Designing a minibinder for a four-helix bundle protein

The surface this binder covers is mostly helical, a stretch of aromatic and aliphatic side chains bordered by lysines, arginines and acidic residues. It belongs to a four-helix bundle protein from Candidatus Firestonebacteria bacterium RIFOXYC2_FULL_39_67, and the sequence used here may be just one domain of that protein.

Target sequence: MKKKSNEVNEEPAKYFDLEDRTLKYAKDTLGFLKKVNRGIENQEFIKQLARSSSSVGANYIEANNYLSKKDFALRIGICKKEAKESGYWLKLIDIDNKNEVVVKMHQSLLKETNELVLIFAAILRKVKQ

Starting binder, 72 residues: MRLRLERYRGSPDGDPGFIANAAAFVVSAYRNSRSPEELAARIDEARRLFGSDREAQAAFLRLVEEVLAEAQ

Modelled complex:
């Protein structure tokens, strides 16, 4: 396939497959969590974010195994809920503002989390008519 | 994405997987394009992924219109 330049130009993860995209989101979140401070308060936020961010993709996989449009919509609603929760934990996690790598990872995850919420909302509106 | 956009059961308008992947594309394209021209180009490029499947192209463009209208 000679269209690799197309993938580079369009941020390939965002156009490929929502299943792949939510997996990447979970992996990127785990990479970020490896770099945050492990203080008492952060330990709980780390645990919660690790669970919620990976649950987005896990529930989307279940949505793809739907038995009906109502079942699909229910599962997408859960995906949206888990994405919103992940955003909340991302806002609570304390990061070293002087570590530019961590700051950029945090900003990127907040942006992707917000996009995922909007994507799931759009899917729900379209599936419901 | 190319394979997922080309895979649907029955009508593409009625396939949740087609809807989900197309919505993911359109939302991201809208939020990340810097001009109407850039957005139009991204939509046209994605439309071409369907090749000669005119039904899928039409369904995709309808979904594009619906999602963009709601983004206002």
């Amino acid at each position: 396939m000679k269209k690799k330049s197309n993938e580079v130009n369009e941020e390939p993860a965002k156009y490929f497959d929502l299943e792949d995209r939510t997996l990447k989101y979970a992996k990127d979140t785990l990479g970020f969590l490896k770099k945050v401070n492990r203080g008492i308060e952060n330990q709980e936020f780390i645990k919660q974010l690790a669970r919620s961010s990976s649950s987005v993709g896990a529930n989307y996989i279940e949505a793809n195994n739907y038995l009906s449009k109502k079942d699909f919509a229910l599962r997408i609603g859960i995906c949206k809920k888990e994405a919103k929760e992940s955003g909340y934990w991302l806002k609570l996690i304390d990061i070293d503002n002087k570590n530019e790598v961590v700051v950029k990872m945090h900003q990127s995850l907040l942006k992707e989390t917000n996009e995922l919420v909007l994507i799931f909302a759009a899917i729900l509106r379209k599936v419901k008519q | 994405m190319r394979l997922r956009l080309e895979r649907y059961r029955g009508s593409p308008d009625g396939d949740p997987g087609f809807i989900a992947n197309a919505a993911a594309f359109v939302v991201s394209a809208y939020r990340n394009s810097r001009s109407p021209e850039e957005l139009a180009a991204r939509i046209d490029e994605a439309r071409r992924l369907f090749g000669s499947d005119r039904e899928a192209q039409a369904a995709f463009l309808r979904l594009v219109e619906e999602v963009l209208a709601e983004a206002q």

The binder meets the target mainly through its second helix, with help from its fourth. Each design makes one or more swaps in the current lead, the best design so far, and is compared with it. However believable they look, the structures and binding effects here are all computed, and none is measured.

Design 1. With P16Y, F25D, R31L and R42Y together, the binder is predicted to bind far worse. In the starting design, helix 2 rests P16 against the target's Y66 and F72, brushes its Y15 with F25 and lays R31 on its L118, while R42 in helix 3 has no steady partner. The variant has no reliable placement on the target. Trading an aromatic ring for a charge at 25 could be costly, but no single swap can be blamed. The starting design remains the lead.

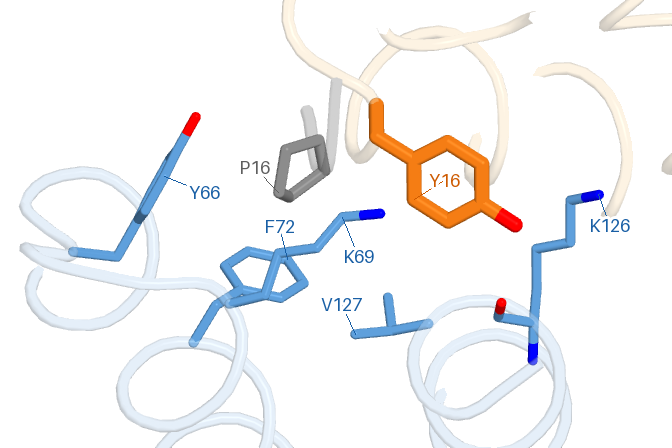
P16Y, laid onto the earlier pose near the target's Y66, K69 and F72, with the old side chain gray, the new one orange and target residues blue. Throughout, dashed lines are the polar contacts of just the one model drawn; the text follows the consensus of the predictions, so the two can differ.

Design 2. S28D is expected to reduce affinity. In helix 2, the serine hydrogen bonds to both R21 and E115 of the target. Aspartate forms a salt bridge with the arginine but puts a negative charge beside the glutamate. A hydroxyl can both donate and accept hydrogen bonds, which probably suits this oppositely charged pair better. S28 stays.

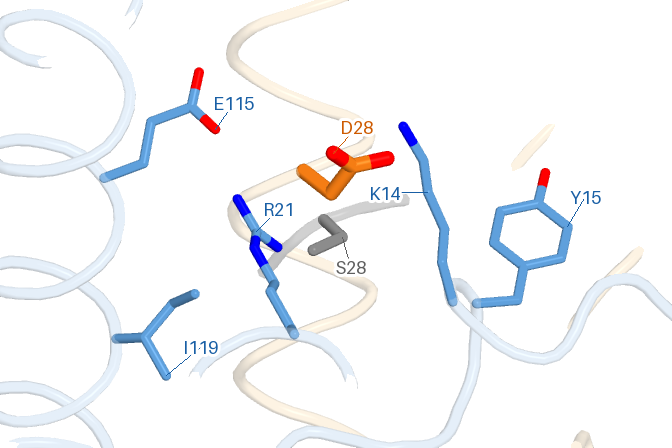
S28D with the target's R21, E115 and neighboring residues.

Design 3. Combining M1V, N21L, S28N and E70Q gives a design predicted to bind much worse. M1 only grazes the target, but the binder's N21 hydrogen bonds to the backbone of target L18, S28 links the target's R21 and E115, and E70 in helix 4 forms a salt bridge with target R125. Leucine cannot make that hydrogen bond, and glutamine lacks the charge for the salt bridge. The variant has no dependable pose to show which change matters, and it is dropped.

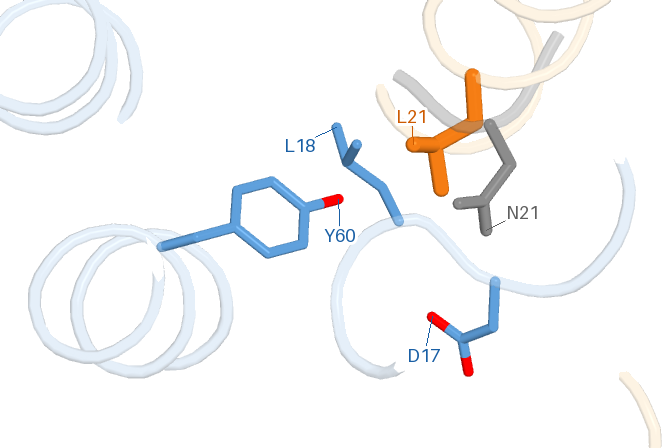
N21L, laid onto the earlier pose, with the target's D17, L18 and Y60.

Design 4. P16L on its own is expected to enhance affinity. Leucine keeps the proline's contacts with the target's Y66 and F72 and also reaches K69. Its longer nonpolar side chain plausibly fits well against aromatic rings and a lysine's hydrocarbon stem. The binder shifts, so that its R9 leaves target Y66 and its I19 leaves target V127, losses that appear affordable. This design becomes the current lead.

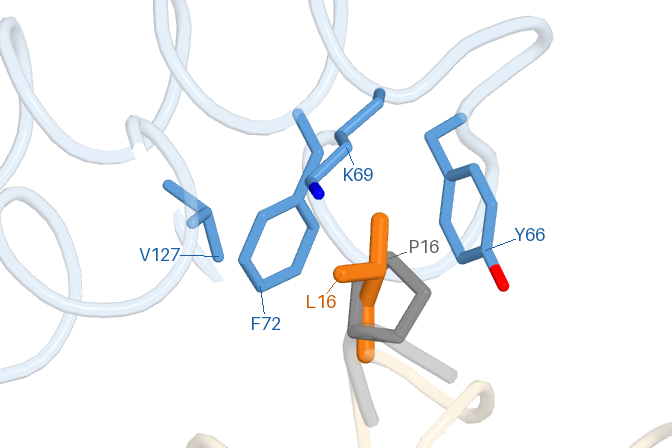
P16L with the target's Y66, K69, F72 and V127.

Design 5. A41R leaves predicted binding about the same. Neither alanine nor arginine at this helix 3 position makes steady contact with the target, so the added charge has no partner there. The pose moves somewhat, but the lead keeps A41.

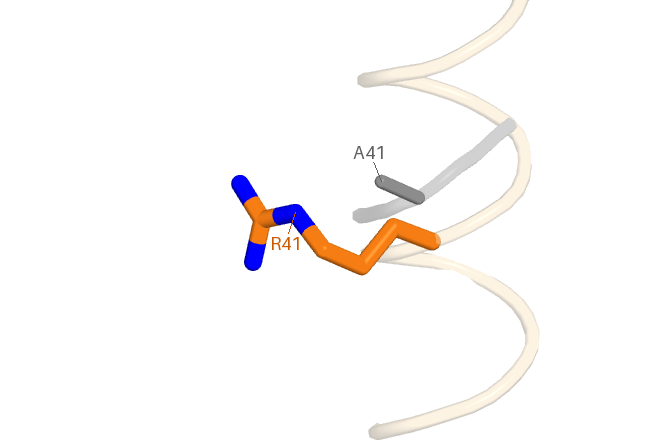
A41R, with no target residue close enough to draw.

Design 6. The F50V variant is predicted to bind worse. Both phenylalanine and valine at this helix 3 position lean on the target's F16, so the partner is unchanged. The likely difference is size: valine covers less of an aromatic ring and may also support the binder's own core less well. F50 is retained.

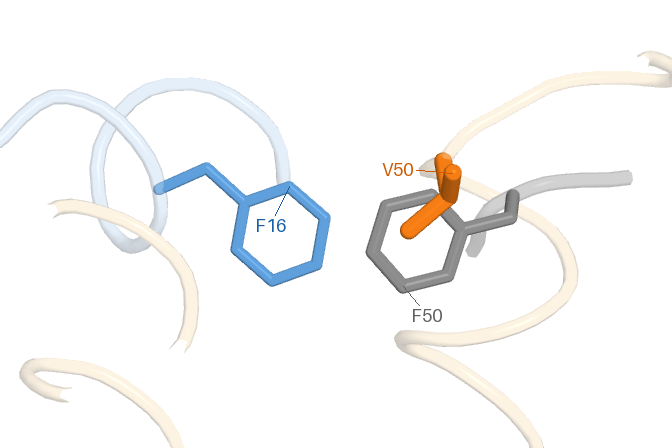
F50V beside the target's F16.

Design 7. Together, R2P, S28T, N32D and L49G are expected to reduce affinity. Threonine at 28 keeps the hydrogen bond to target R21 but loses the one to E115. N32, further along helix 2, hydrogen bonds to the target's K111 and E115, whereas aspartate pairs with the lysine and brings like charge near the glutamate, echoing design 2. Glycine at 49 gives up helix 3's contact with target Y15, and position 2 has no steady partner either way. The binder's R31 picks up a contact with E115, but the set is not kept.

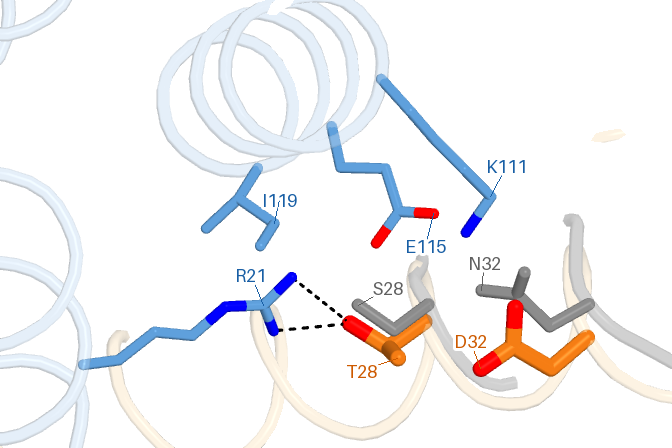
S28T and N32D with the target's R21, K111, E115 and I119.

Design 8. The swaps M1K, L16M, N21Y and S28H yield a binder predicted to bind far worse. Methionine at 16 keeps leucine's partners and adds target V127, while position 1 has no steady contact. Tyrosine at 21 still touches target F16 but loses D17 and the hydrogen bond to the L18 backbone. Histidine at 28 lies against target Y15 instead of bonding to R21 and E115. The shifted pose brings new contacts, including a salt bridge from binder D13 to target K126, but these seem a poor exchange for the hydrogen bonds. The lead is unchanged.

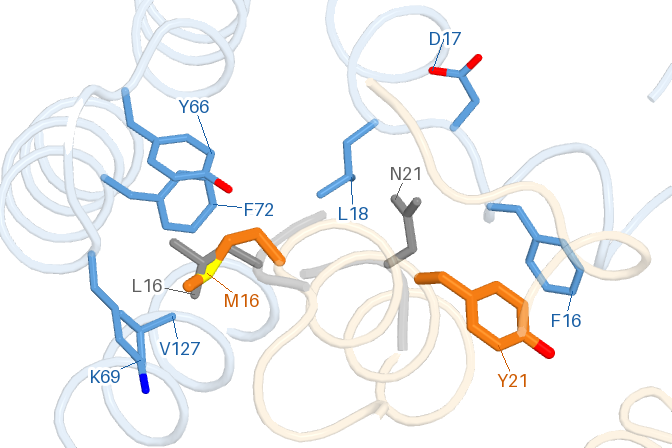
L16M and N21Y with the target's F16, D17, L18, Y66, K69 and F72.

Design 9. A binder carrying R2K, G17S, I19F and E66G is predicted to bind worse. In helix 2, serine at 17 gains a hydrogen bond to target N64, and phenylalanine at 19 adds target I123 to the existing K126 contact. Position 2 still has no steady partner. The pose shifts and the binder's R4 engages the target's D17 and E19, but helix 4 lets go of K126, losing both the E66 salt bridge and the L63 contact. That loss, along with a helix-weakening glycine, may outweigh the gains. None of these swaps carries forward.

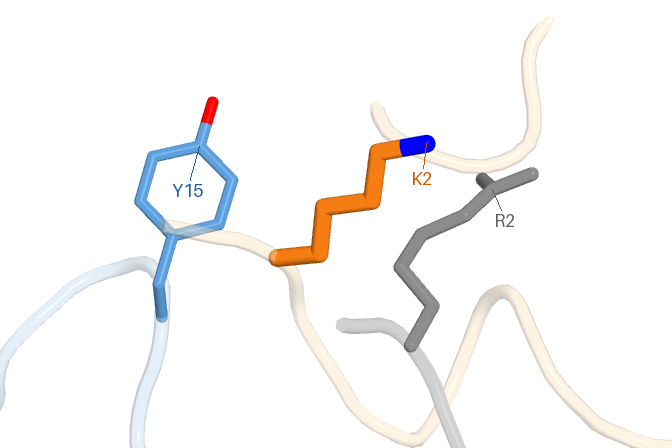
R2K near the target's Y15, with the old binder laid onto the new pose.

Design 10. R4D, A20S, N21D and R47Y are jointly expected to reduce affinity. Positions 4 and 47 have no steady target contact before or after, and serine at 20 sits against the target's Y60 and I123 just as alanine does. Aspartate at 21 preserves the hydrogen bond to the L18 backbone but places its charge near the target's D17. That repulsion is the most obvious suspect, though it is not tested alone. The pose shifts and binder E66 gains a hydrogen bond to target Q129, yet the lead stands.

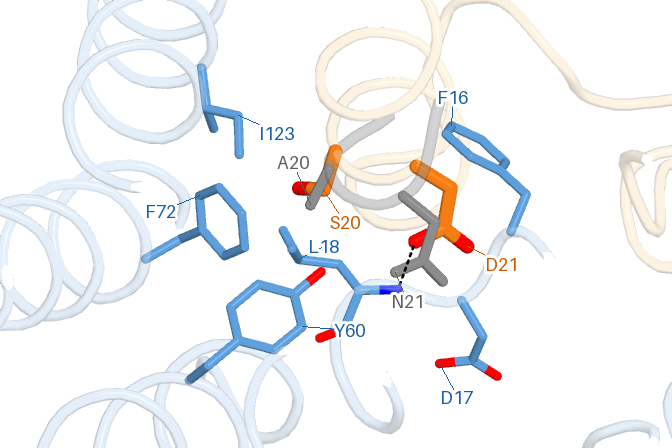
N21D and A20S with the target's F16, D17, L18, Y60, F72 and I123.

Design 11. With G17Q, A20S, V26I and A71L, the binder is predicted to bind better. Glutamine at 17 reaches target N64, where glycine has no side chain to offer. Leucine at 71, in helix 4, newly meets target L118, a natural nonpolar pairing. S20 keeps alanine's partners, and position 26 stays off the interface. Elsewhere, the binder's V67 gains target A122 and its R31 gains E115. The wider coverage may explain the result, though the credit cannot be divided. All four swaps enter the new lead.

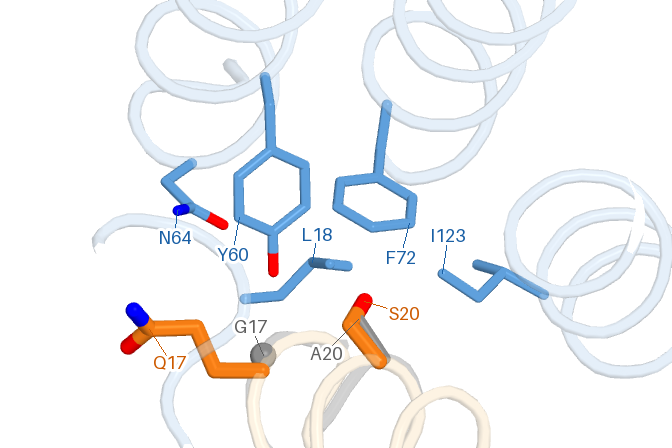
A20S and G17Q with the target's L18, Y60, N64, F72 and I123.

Design 12. Predicted affinity is essentially unchanged by A56L. This helix 4 position has no steady target contact with either side chain, so the extra nonpolar bulk seems to add nothing. The lead keeps alanine.

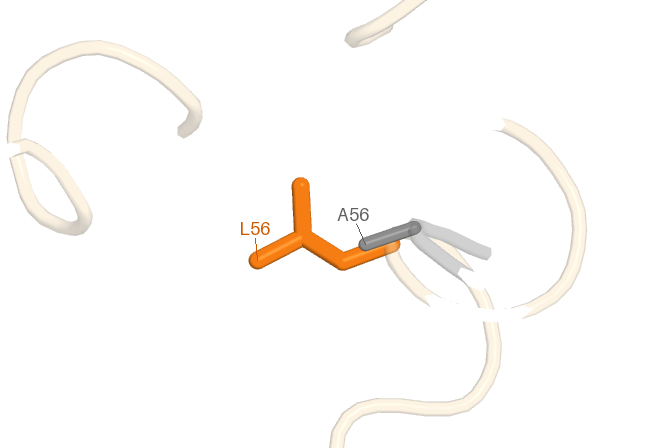
A56L, with no target residue near enough to show.

Design 13. A24Y is expected to reduce affinity sharply. The alanine, in the middle of helix 2, tucks against the target's F16 and I119. With tyrosine there, no convincing pose emerges, which suggests that the ring has nowhere to fit. A24 stays.

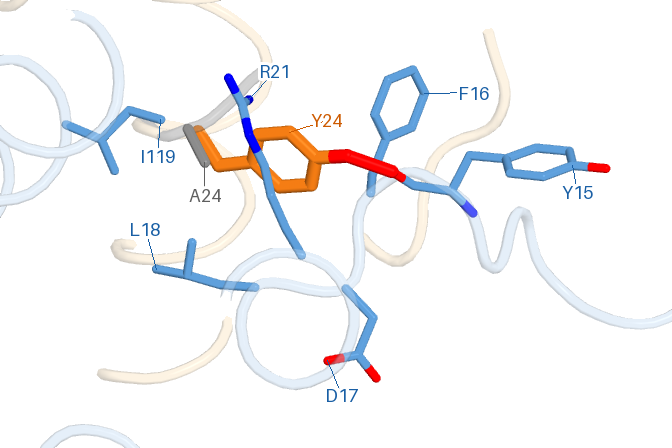
A24Y with the target's Y15, F16, D17, L18, R21 and I119.

Design 14. A24V is predicted to bind far worse as well. Valine keeps target I119 but touches L18 in place of F16, and the binder shifts. Its Q17 leaves target N64, S20 leaves Y60, and N21 loses its hydrogen bond to the L18 backbone. New contacts with the target's V127 and I123 do not compensate. Even a modest increase in bulk seems to push helix 2 out of its seat, so alanine is kept.

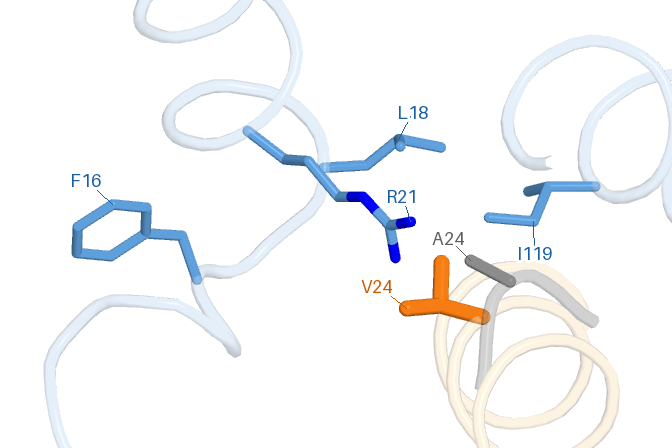
A24V with the target's F16, L18, R21 and I119.

Design 15. R31V is expected to enhance affinity. In helix 2, the arginine lies against the target's E115 and L118, and valine keeps only E115, so the contacts do not explain the gain. One possibility is that a compact side chain costs less to hold still than a long, flexible one that forms no salt bridge. This design takes over as the current lead.

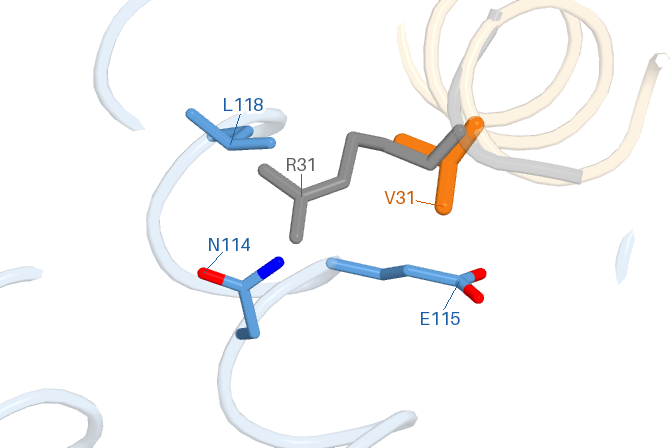
R31V with the target's N114, E115 and L118.

Design 16. Introducing Q17N, I19D, V27R and L49R gives a binder predicted to bind much worse. In the lead, Q17 meets target N64, I19 rests on K126 and V27 sits against L118 and I119, while L49 has no steady partner. The variant finds no trustworthy pose. Forcing a charged arginine against the nonpolar patch under position 27 is a plausible cause, although three nonpolar side chains become charged at once. The swaps are discarded.

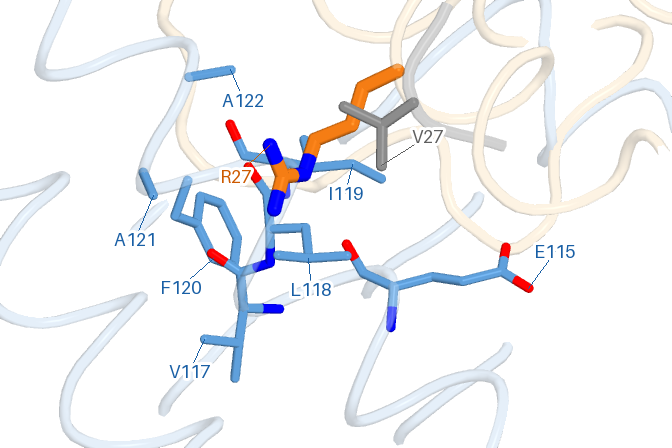
V27R, laid onto the earlier pose, near the target's E115, L118, I119 and A122.

The best design overall is design 15, which carries P16L, G17Q, A20S, V26I, R31V and A71L. It is predicted to bind far better than the starting binder, and its interface is modelled with confidence.

Final sequence: MRLRLERYRGSPDGDLQFISNAAAFIVSAYVNSRSPEELAARIDEARRLFGSDREAQAAFLRLVEEVLAELQ

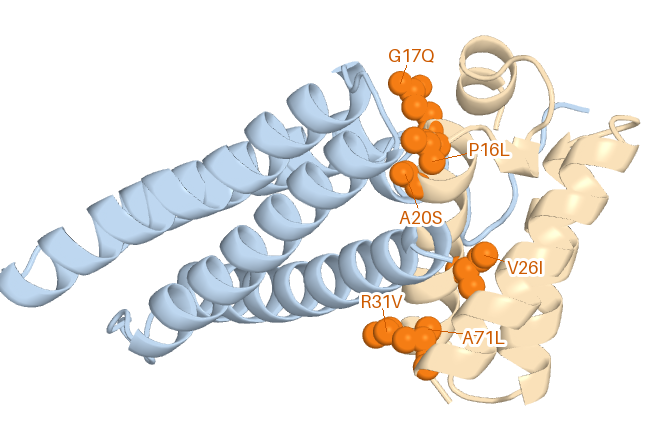
The final complex, with the target pale blue, the binder pale orange and the side chains that differ from the start as orange spheres.

For this target, the predictions favor a closely seated helix 2. Single swaps support leucine at binder position 16 against the target's Y66, K69 and F72, alanine at 24 against I119, serine at 28 between R21 and E115, and valine at 31. They also favor phenylalanine over valine at 50 in helix 3.

Evidence from combined swaps is less certain. It favors asparagine at 21 for the backbone of target L18 and at 32 for K111 and E115, glutamine at 17 against N64, and a small residue at 20 against Y60 and I123. Positions 19, 25 and 27 look best left nonpolar. Helix 4 completes the modelled interface, with L63 and E66 on the target's K126, V67 on A122, E70 on R125 and L71 on L118.

The predictions argue against extra bulk at 24, against aspartate near the target's E115 or D17 even when it gains a salt bridge, and against charges on the nonpolar contacts of helix 2. Swaps away from the interface, at 41 and 56, make little predicted difference.